# Reshaping a minibinder for a hydrogenase maturation protease

The target is a hydrogenase maturation protease from Bacteroidota.

Target sequence: MNKILILGIGNLLLNDEGIGIRVVNELEKQGIEGADLMDGGTAGFHLMGFIQDYPIVIVVDASLDEYPVGNVRVLNPKYAADFPKQLSAHEIGLKDLLDATCLQGNRPEFYLVAISISDFQDLGMTVSPEAEKAIPVAVKAIRELVENCLSSLT

Starting binder: SIRKYIEYTIRKIERTIEFYEDFKIRARENGAPEKDIQRFLRLFVKNLIELLEELKILEEIEKIIKEIEQ

The predicted pose of the binder on its target:
Amino acid sequence: MNKILILGIGNLLLNDEGIGIRVVNELEKQGIEGADLMDGGTAGFHLMGFIQDYPIVIVVDASLDEYPVGNVRVLNPKYAADFPKQLSAHEIGLKDLLDATCLQGNRPEFYLVAISISDFQDLGMTVSPEAEKAIPVAVKAIRELVENCLSSLT
Amino acid sequence: SIRKYIEYTIRKIERTIEFYEDFKIRARENGAPEKDIQRFLRLFVKNLIELLEELKILEEIEKIIKEIEQ
């Protein structure tokens, strides 16, 4: 078991809201060394047993923000308040998982790869051109993040 | 297949229930405020309701598929 988990969050049935999962699927297709990959769906407390076993968790998720669609940011939130205000629109989200680990006293190191999408997503399984172009950008950012995390562990 | 999604959803429900019990114990042992614990317990129940609704929908879809295949 690797020390790094790459966790894709989103909803493939709501077009660009599935972008985090699509990035993880692309990484699985290409292959990556030094990290485990997981499709986390729309998140949920069923993931807690997996998350708390990893010292480092890299989450890939859509963000509802003011940046252009397809913009990719890498964040290292220390507290729930450090997260973007509107990640993908799920009631049980990444902040809730982070807060739960904090309440339990076993918080992993979190990184967030946030991909900007538009506010309104219809039912569907398609990716906008702007979000599709973000996939290789996010993949590159994740590979660099993993390399940096692995070198810090040595 | 639709059957795979049903089985996956059942497993998510089971894991969520297991975590519910584990979270109560660990958070109290860590000294977390009871108010915060109760907030998360309500989120667990909400998560379970969503999963149960998803399962109901998947089972309805499976019935429709079986009717068409007859």

Every structure and every effect on binding described here is predicted by computation rather than measured.

## p.Phe23Ile, p.Ala27Gly, p.Asp36Met and p.Arg39Lys

What happens with two swaps in each binder helix? The modelled interface deteriorates, and the starting binder remains the parent sequence. Binder Phe23 lies against target Ala100, Leu103 and Gln104, while binder Ala27 and Asp36 also touch that leucine. The variant cannot be placed reliably, so poorer cover of this target helix is only a possible cause.

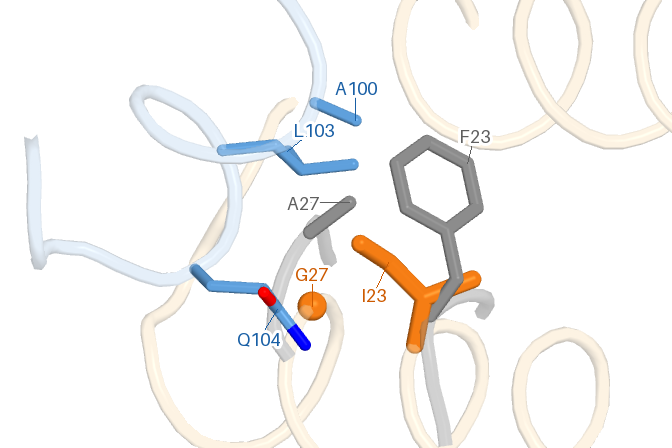
p.Phe23Ile and p.Ala27Gly near target Ala100, Leu103 and Gln104, with old side chains gray, new ones orange and target residues blue. Each close-up shows one of several predicted models, with close polar atoms joined by dashes; some don't hold up in repeat predictions, and the text doesn't count them.

## p.Lys12Ala and p.Arg15Leu

How does helix 1 fare with two fewer positive charges? Predicted affinity rises, and both swaps enter the parent sequence. Both positions still touch target His46, and position 15 keeps target Phe50. Binder Phe19 shifts from target Phe45 to His46 and Gly49. Nonpolar side chains plausibly suit this aromatic patch better, though neither swap is tested alone.

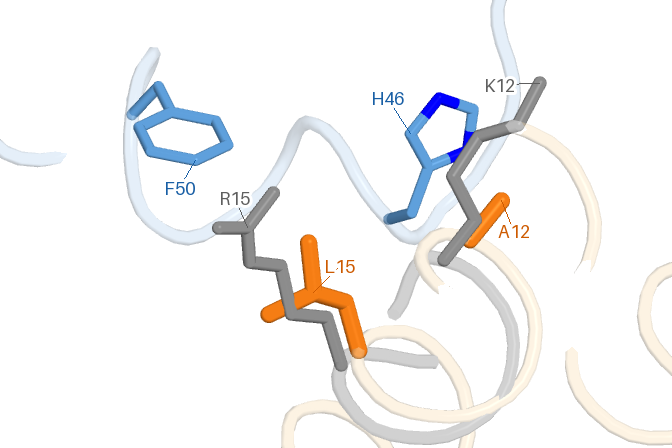
p.Arg15Leu and p.Lys12Ala beside target His46 and Phe50.

## p.Tyr5Phe, p.Arg26Ala, p.Leu43Phe and p.Glu50Asp

What if three fairly conservative swaps accompany the removal of an arginine? The step is predicted to be deleterious and is dropped. In the parent sequence, Tyr5 meets target Leu13, Arg26 meets target Gln104, and Leu43 meets target Phe45 and Ile92. A ring at 43 might crowd that site, and Asp50 retains a negative charge that sat near target Glu91, but the new arrangement is uncertain.

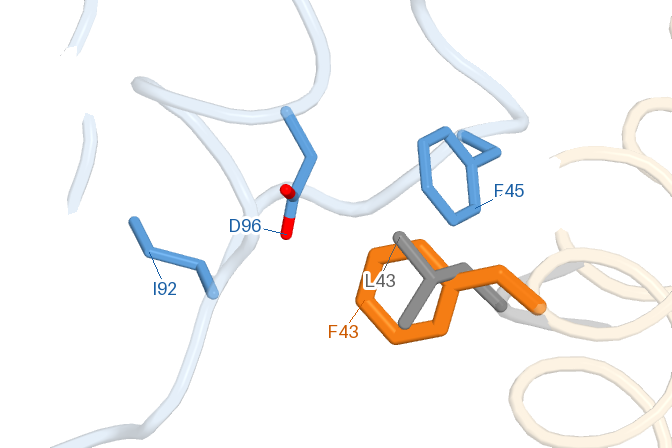
p.Leu43Phe with target Phe45, Ile92 and Asp96.

## p.Phe19Glu and p.Phe40Val

What comes of taking an aromatic ring from each helix? The modelled interface improves, and both swaps are kept. Binder Glu19 gives up target His46, stays against Met48 and hydrogen-bonds to the Gly49 backbone. Binder Val40 retains target Phe45 and Leu103 but leaves Asp96, Asp99 and Ala100.

Binder Arg39 now forms a salt bridge with target Asp99, and binder Arg26 replaces Asp22 as the hydrogen-bond partner of target Gln52. Removing the rings may make room for these polar pairings.

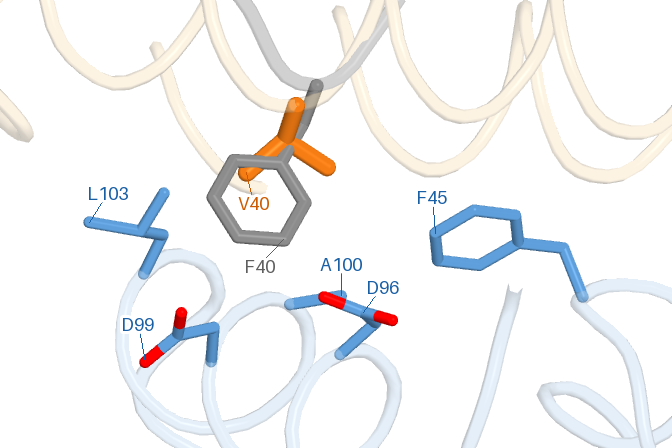
p.Phe40Val among target Phe45, Asp96, Asp99, Ala100 and Leu103.

## p.Phe23Leu and p.Leu58Ala

Does shrinking two more hydrophobic side chains help or hurt? Predicted affinity falls, so the parent sequence stands. Binder Leu23 keeps target Ala100 and Gln104, but both it and binder Asp36 lose target Leu103, while binder Val40 gains target Ala100. Position 58 has no steady contact before or after, yet its share in the outcome cannot be excluded.

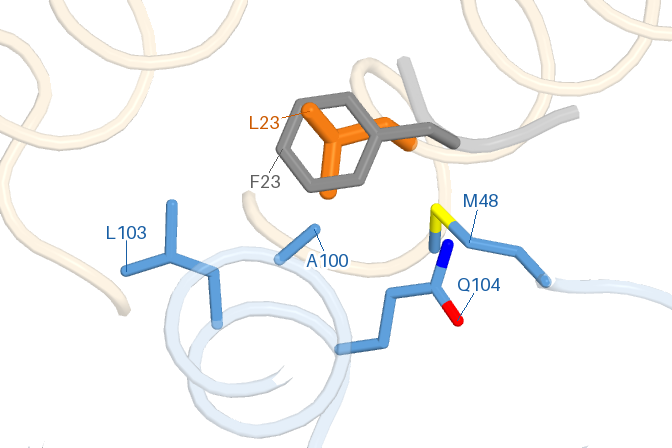
p.Phe23Leu with target Met48, Ala100, Leu103 and Gln104.

## p.Phe23Trp, p.Arg26His, p.Ala32Lys and p.Leu43Ile

How about a larger ring at 23, among other swaps? The modelled interface deteriorates sharply, and nothing is kept. No dependable placement emerges. Tryptophan, or lysine in the binder's loop, might crowd target Leu103, and histidine may not reach target Gln52 as Arg26 does.

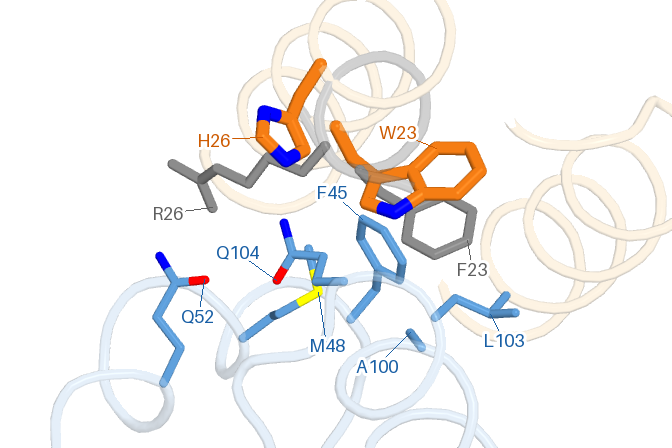
p.Phe23Trp and p.Arg26His with target Phe45, Met48, Gln52, Ala100, Leu103 and Gln104.

## p.Ala32Ser and p.Lys46Ile

What follows from adding a hydroxyl to the loop and removing a charge from helix 2? The pair is predicted to be roughly neutral and is not adopted. Binder Ser32 keeps alanine's contact with target Leu103 and adds a hydrogen bond to its backbone. Binder Ile46 loses lysine's salt bridge to target Glu91 and only grazes Glu91 and Ile92. Gain and loss may cancel, or both may be small.

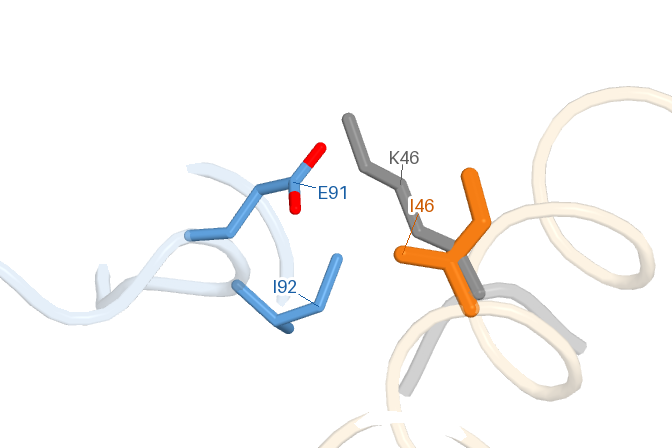
p.Lys46Ile beside target Glu91 and Ile92.

## p.Phe23Ser and p.Ala27Lys

How do polar residues fare late in helix 1? Predicted affinity falls steeply, and the parent sequence is unchanged. Both original side chains offer target Leu103 a nonpolar surface. A small serine and a charged lysine probably cannot, although the model is too uncertain to show their contacts.

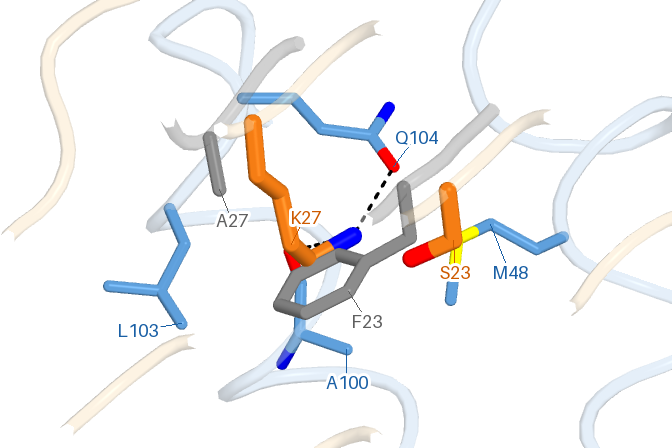
p.Ala27Lys and p.Phe23Ser near target Met48, Ala100, Leu103 and Gln104.

## p.Phe23Val and p.Arg39Ser

And if position 23 shrinks but stays nonpolar, while 39 becomes serine? This step is predicted to be strongly deleterious and is discarded. Binder Val23 touches target Met48 in place of Ala100, Leu103 and Gln104, and Ser39 loses the salt bridge to target Asp99. Binder Asp36 and Val40 also part from target Leu103 and Phe45, respectively. Either swap could be responsible.

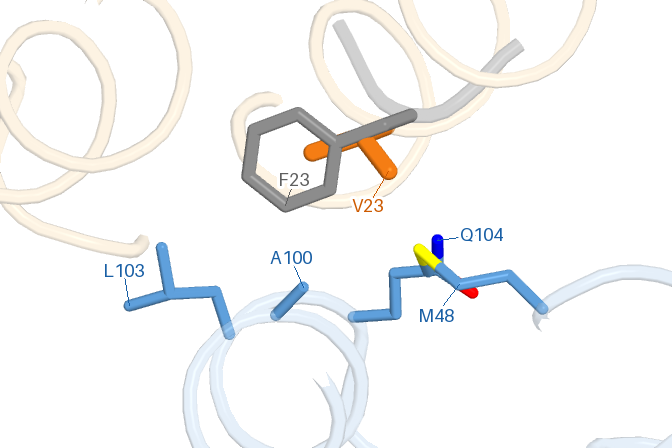
p.Phe23Val with target Met48, Ala100, Leu103 and Gln104.

## p.Phe23Met, p.Asn30Leu, p.Asp36Val and p.Glu54His

What does a flexible methionine do when three polar residues also change? The modelled interface deteriorates greatly, so these swaps are left behind. In the parent sequence, Asn30 hydrogen-bonds to the target's Leu103 backbone and Glu54 to target His90. A leucine side chain cannot make such a bond, which may contribute, but the variant's placement is unresolved.

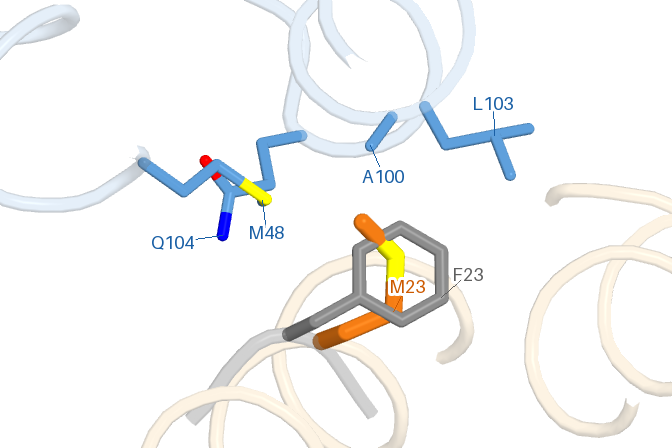
p.Phe23Met near target Met48, Ala100, Leu103 and Gln104.

## p.Tyr8Met, p.Arg26Leu, p.Ala32Ser and p.Leu58Ala

What if two earlier swaps return with two new ones in helix 1? Predicted affinity rises, and all four join the parent sequence. Binder Leu26 stays against target Gln104 while giving up arginine's hydrogen bond to target Gln52. Binder Ser32 again bonds to the target's Leu103 backbone, and positions 8 and 58 have no lasting contact before or after. The contacts alone do not explain the gain.

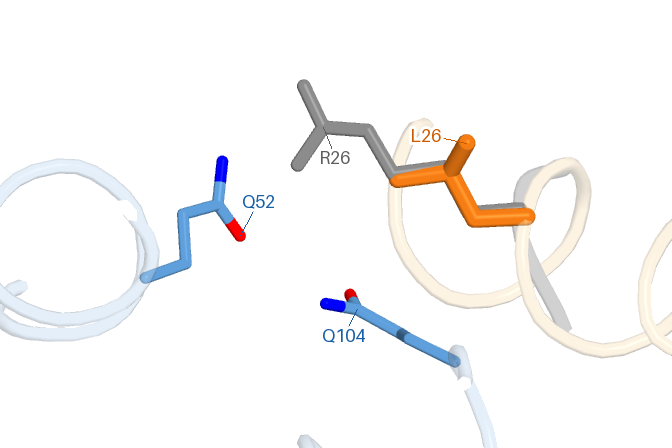
p.Arg26Leu beside target Gln52 and Gln104.

## p.Glu19Asp, p.Phe23Leu, p.Ser32Thr and p.Asn47Asp

How much do four modest changes in shape matter? Together they are predicted to be highly deleterious, and none is retained. Binder Glu19, Ser32 and Asn47 hydrogen-bond to the target backbone at Gly49, Leu103 and Phe45, respectively. Without a trustworthy model of the variant, we can only suspect that Asp19 falls short or that Asp47 brings an unwelcome charge beside target Phe45 and Ile92.

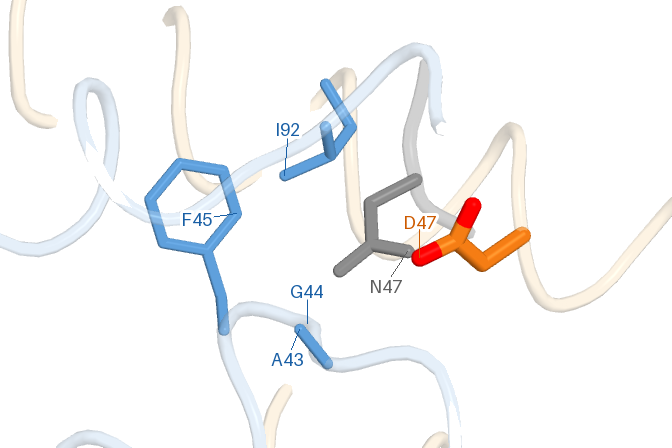
p.Asn47Asp laid onto the parent sequence's pose, with target Ala43, Gly44, Phe45 and Ile92.

## p.Tyr5Arg, p.Asp22Asn, p.Lys46Ile and p.Ile61Val

What happens when the swaps extend toward both ends of the chain? The modelled interface improves, giving a new parent sequence. Positions 5 and 61 previously had no steady partner. Now Arg5 rests on target Leu12 and forms a salt bridge with target Asp39, while Val61 meets target Leu123. Binder Ile46 trades the salt bridge with target Glu91 for nonpolar contact with target Ile92, and position 22 stays unengaged.

Binder Ile2, Met8 and Glu50 also gain target Leu13, Asp39 and His90, respectively. The broader footprint probably helps, though no single swap can claim the credit.

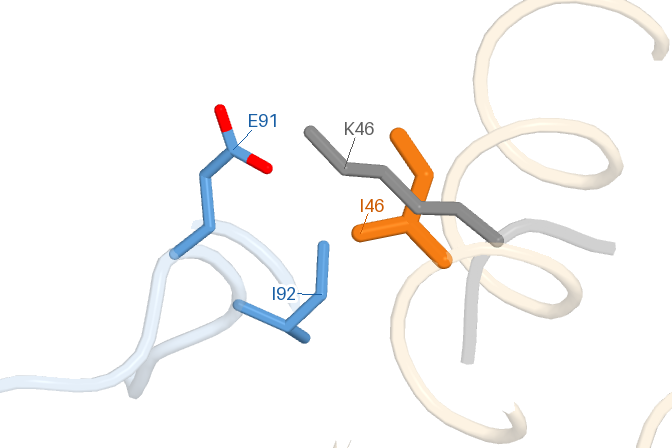
p.Lys46Ile with target Glu91 and Ile92.

## p.Phe23Tyr, p.Ala27Phe, p.Asn30Asp and p.Val40Leu

What do extra bulk and a new negative charge bring? Predicted affinity falls a long way, and the step is rejected. All four original residues touch target Leu103, so larger ones may overfill the space around it. Aspartate also lacks asparagine's hydrogen-bond donor. Both ideas remain tentative because the variant finds no convincing position.

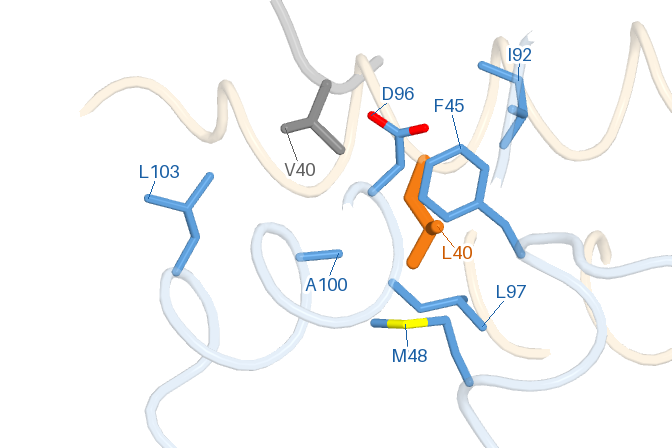
p.Val40Leu laid onto the parent sequence's pose, among target Phe45, Met48, Ile92, Ala100 and Leu103.

## p.Glu21Asp and p.Phe23Leu

How does leucine at 23 fare with a different companion? Predicted affinity is about unchanged, and the parent sequence stays. Binder position 21 has no steady partner in either form. Binder Leu23 keeps only target Gln104, binder Asp36 loses target Leu103, and binder Val40 picks up target Ala100. Losing these Leu103 contacts is therefore not always costly, and the contacts do not explain why the earlier leucine pair fares worse.

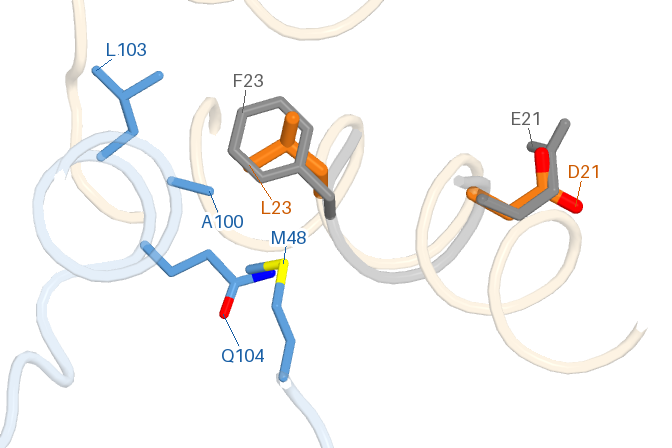
p.Phe23Leu and p.Glu21Asp with target Met48, Ala100, Leu103 and Gln104.

## p.Phe23Tyr, p.Ser32Asn, p.Ile37Phe and p.Ala58Ser

And tyrosine at 23, with swaps in the loop and helix 2? The modelled interface deteriorates severely, and the swaps are set aside. Binder Ile37 has no steady contact and Ala58 only brushes target Leu13. Suspicion falls on the added hydroxyl at 23 or the longer residue at 32, both near target Leu103, but no reliable structure confirms it.

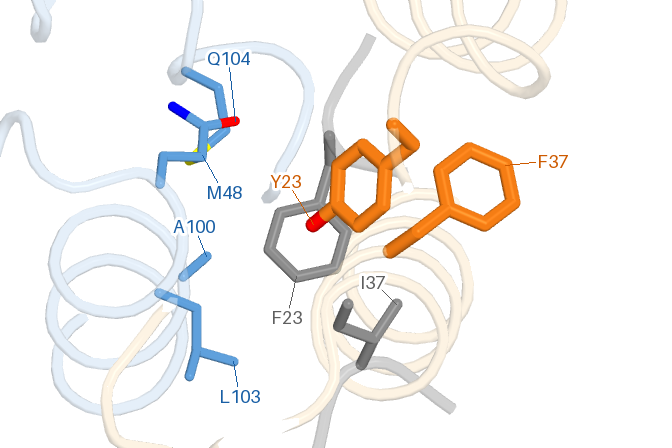
p.Phe23Tyr and p.Ile37Phe laid onto the parent sequence's pose, with target Met48, Ala100, Leu103 and Gln104.

## p.Leu15Arg, p.Glu19Asp, p.Asn30Arg and p.Arg39Pro

What of two arginines, a shorter acid and a proline? The combination is predicted to be very deleterious and is not carried forward. Its geometry is uncertain, but proline cannot preserve Arg39's salt bridge to target Asp99 and may distort helix 2. Binder Arg15 returns charge to the target's His46 and Phe50 patch, and the swaps at 19 and 30 may break bonds to the target backbone.

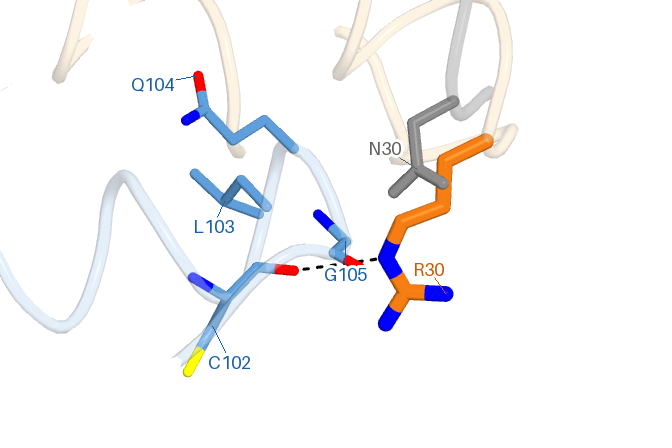
p.Asn30Arg near target Cys102, Leu103, Gln104 and Gly105.

## What this target wants from a binder

The best design comes from the step combining p.Tyr5Arg, p.Asp22Asn, p.Lys46Ile and p.Ile61Val. Its interface is confidently modelled, and its predicted affinity is far above that of the start.

Final sequence: SIRKRIEMTIRAIELTIEEYENFKILARENGSPEKDIQRVLRLFVINLIELLEELKIAEEVEKIIKEIEQ

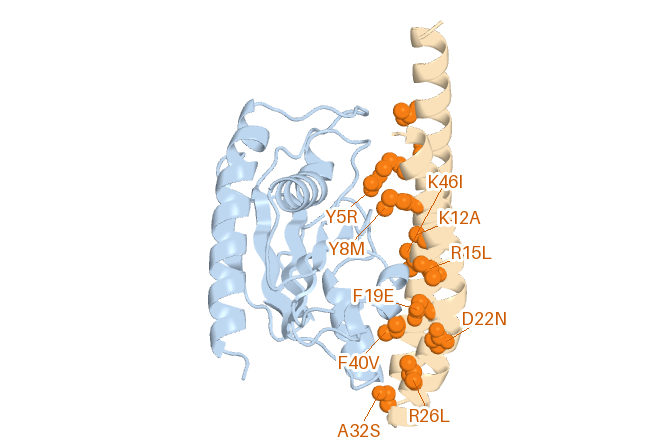
The whole final complex, with the target pale blue, the binder pale orange and side chains that differ from the start as orange spheres.

The predictions favor a nonpolar center: binder Ala12 and Leu15 on the target's His46 and Phe50 patch, and binder Val40, Leu43, Phe44 and Ile46 around target Phe45 and Ile92. Binder Phe23, Leu26 and Ala27 cover the target helix bearing Leu103 and Gln104. No step replacing Phe23 improves the modelled interface, although it is never changed alone and leucine is tolerated once.

Around this center, the predictions favor hydrogen bonds to the target backbone from binder Glu19, Asn30, Ser32, Asn47 and Glu50. They also favor salt bridges from binder Arg5 to target Asp39 and from binder Arg39 to target Asp99, with binder Ile2 and Val61 extending the nonpolar contact.

Judging from combined swaps, they disfavor small residues at 23, added bulk or charge around target Leu103, proline within helix 2, and replacements that endanger the backbone hydrogen bonds.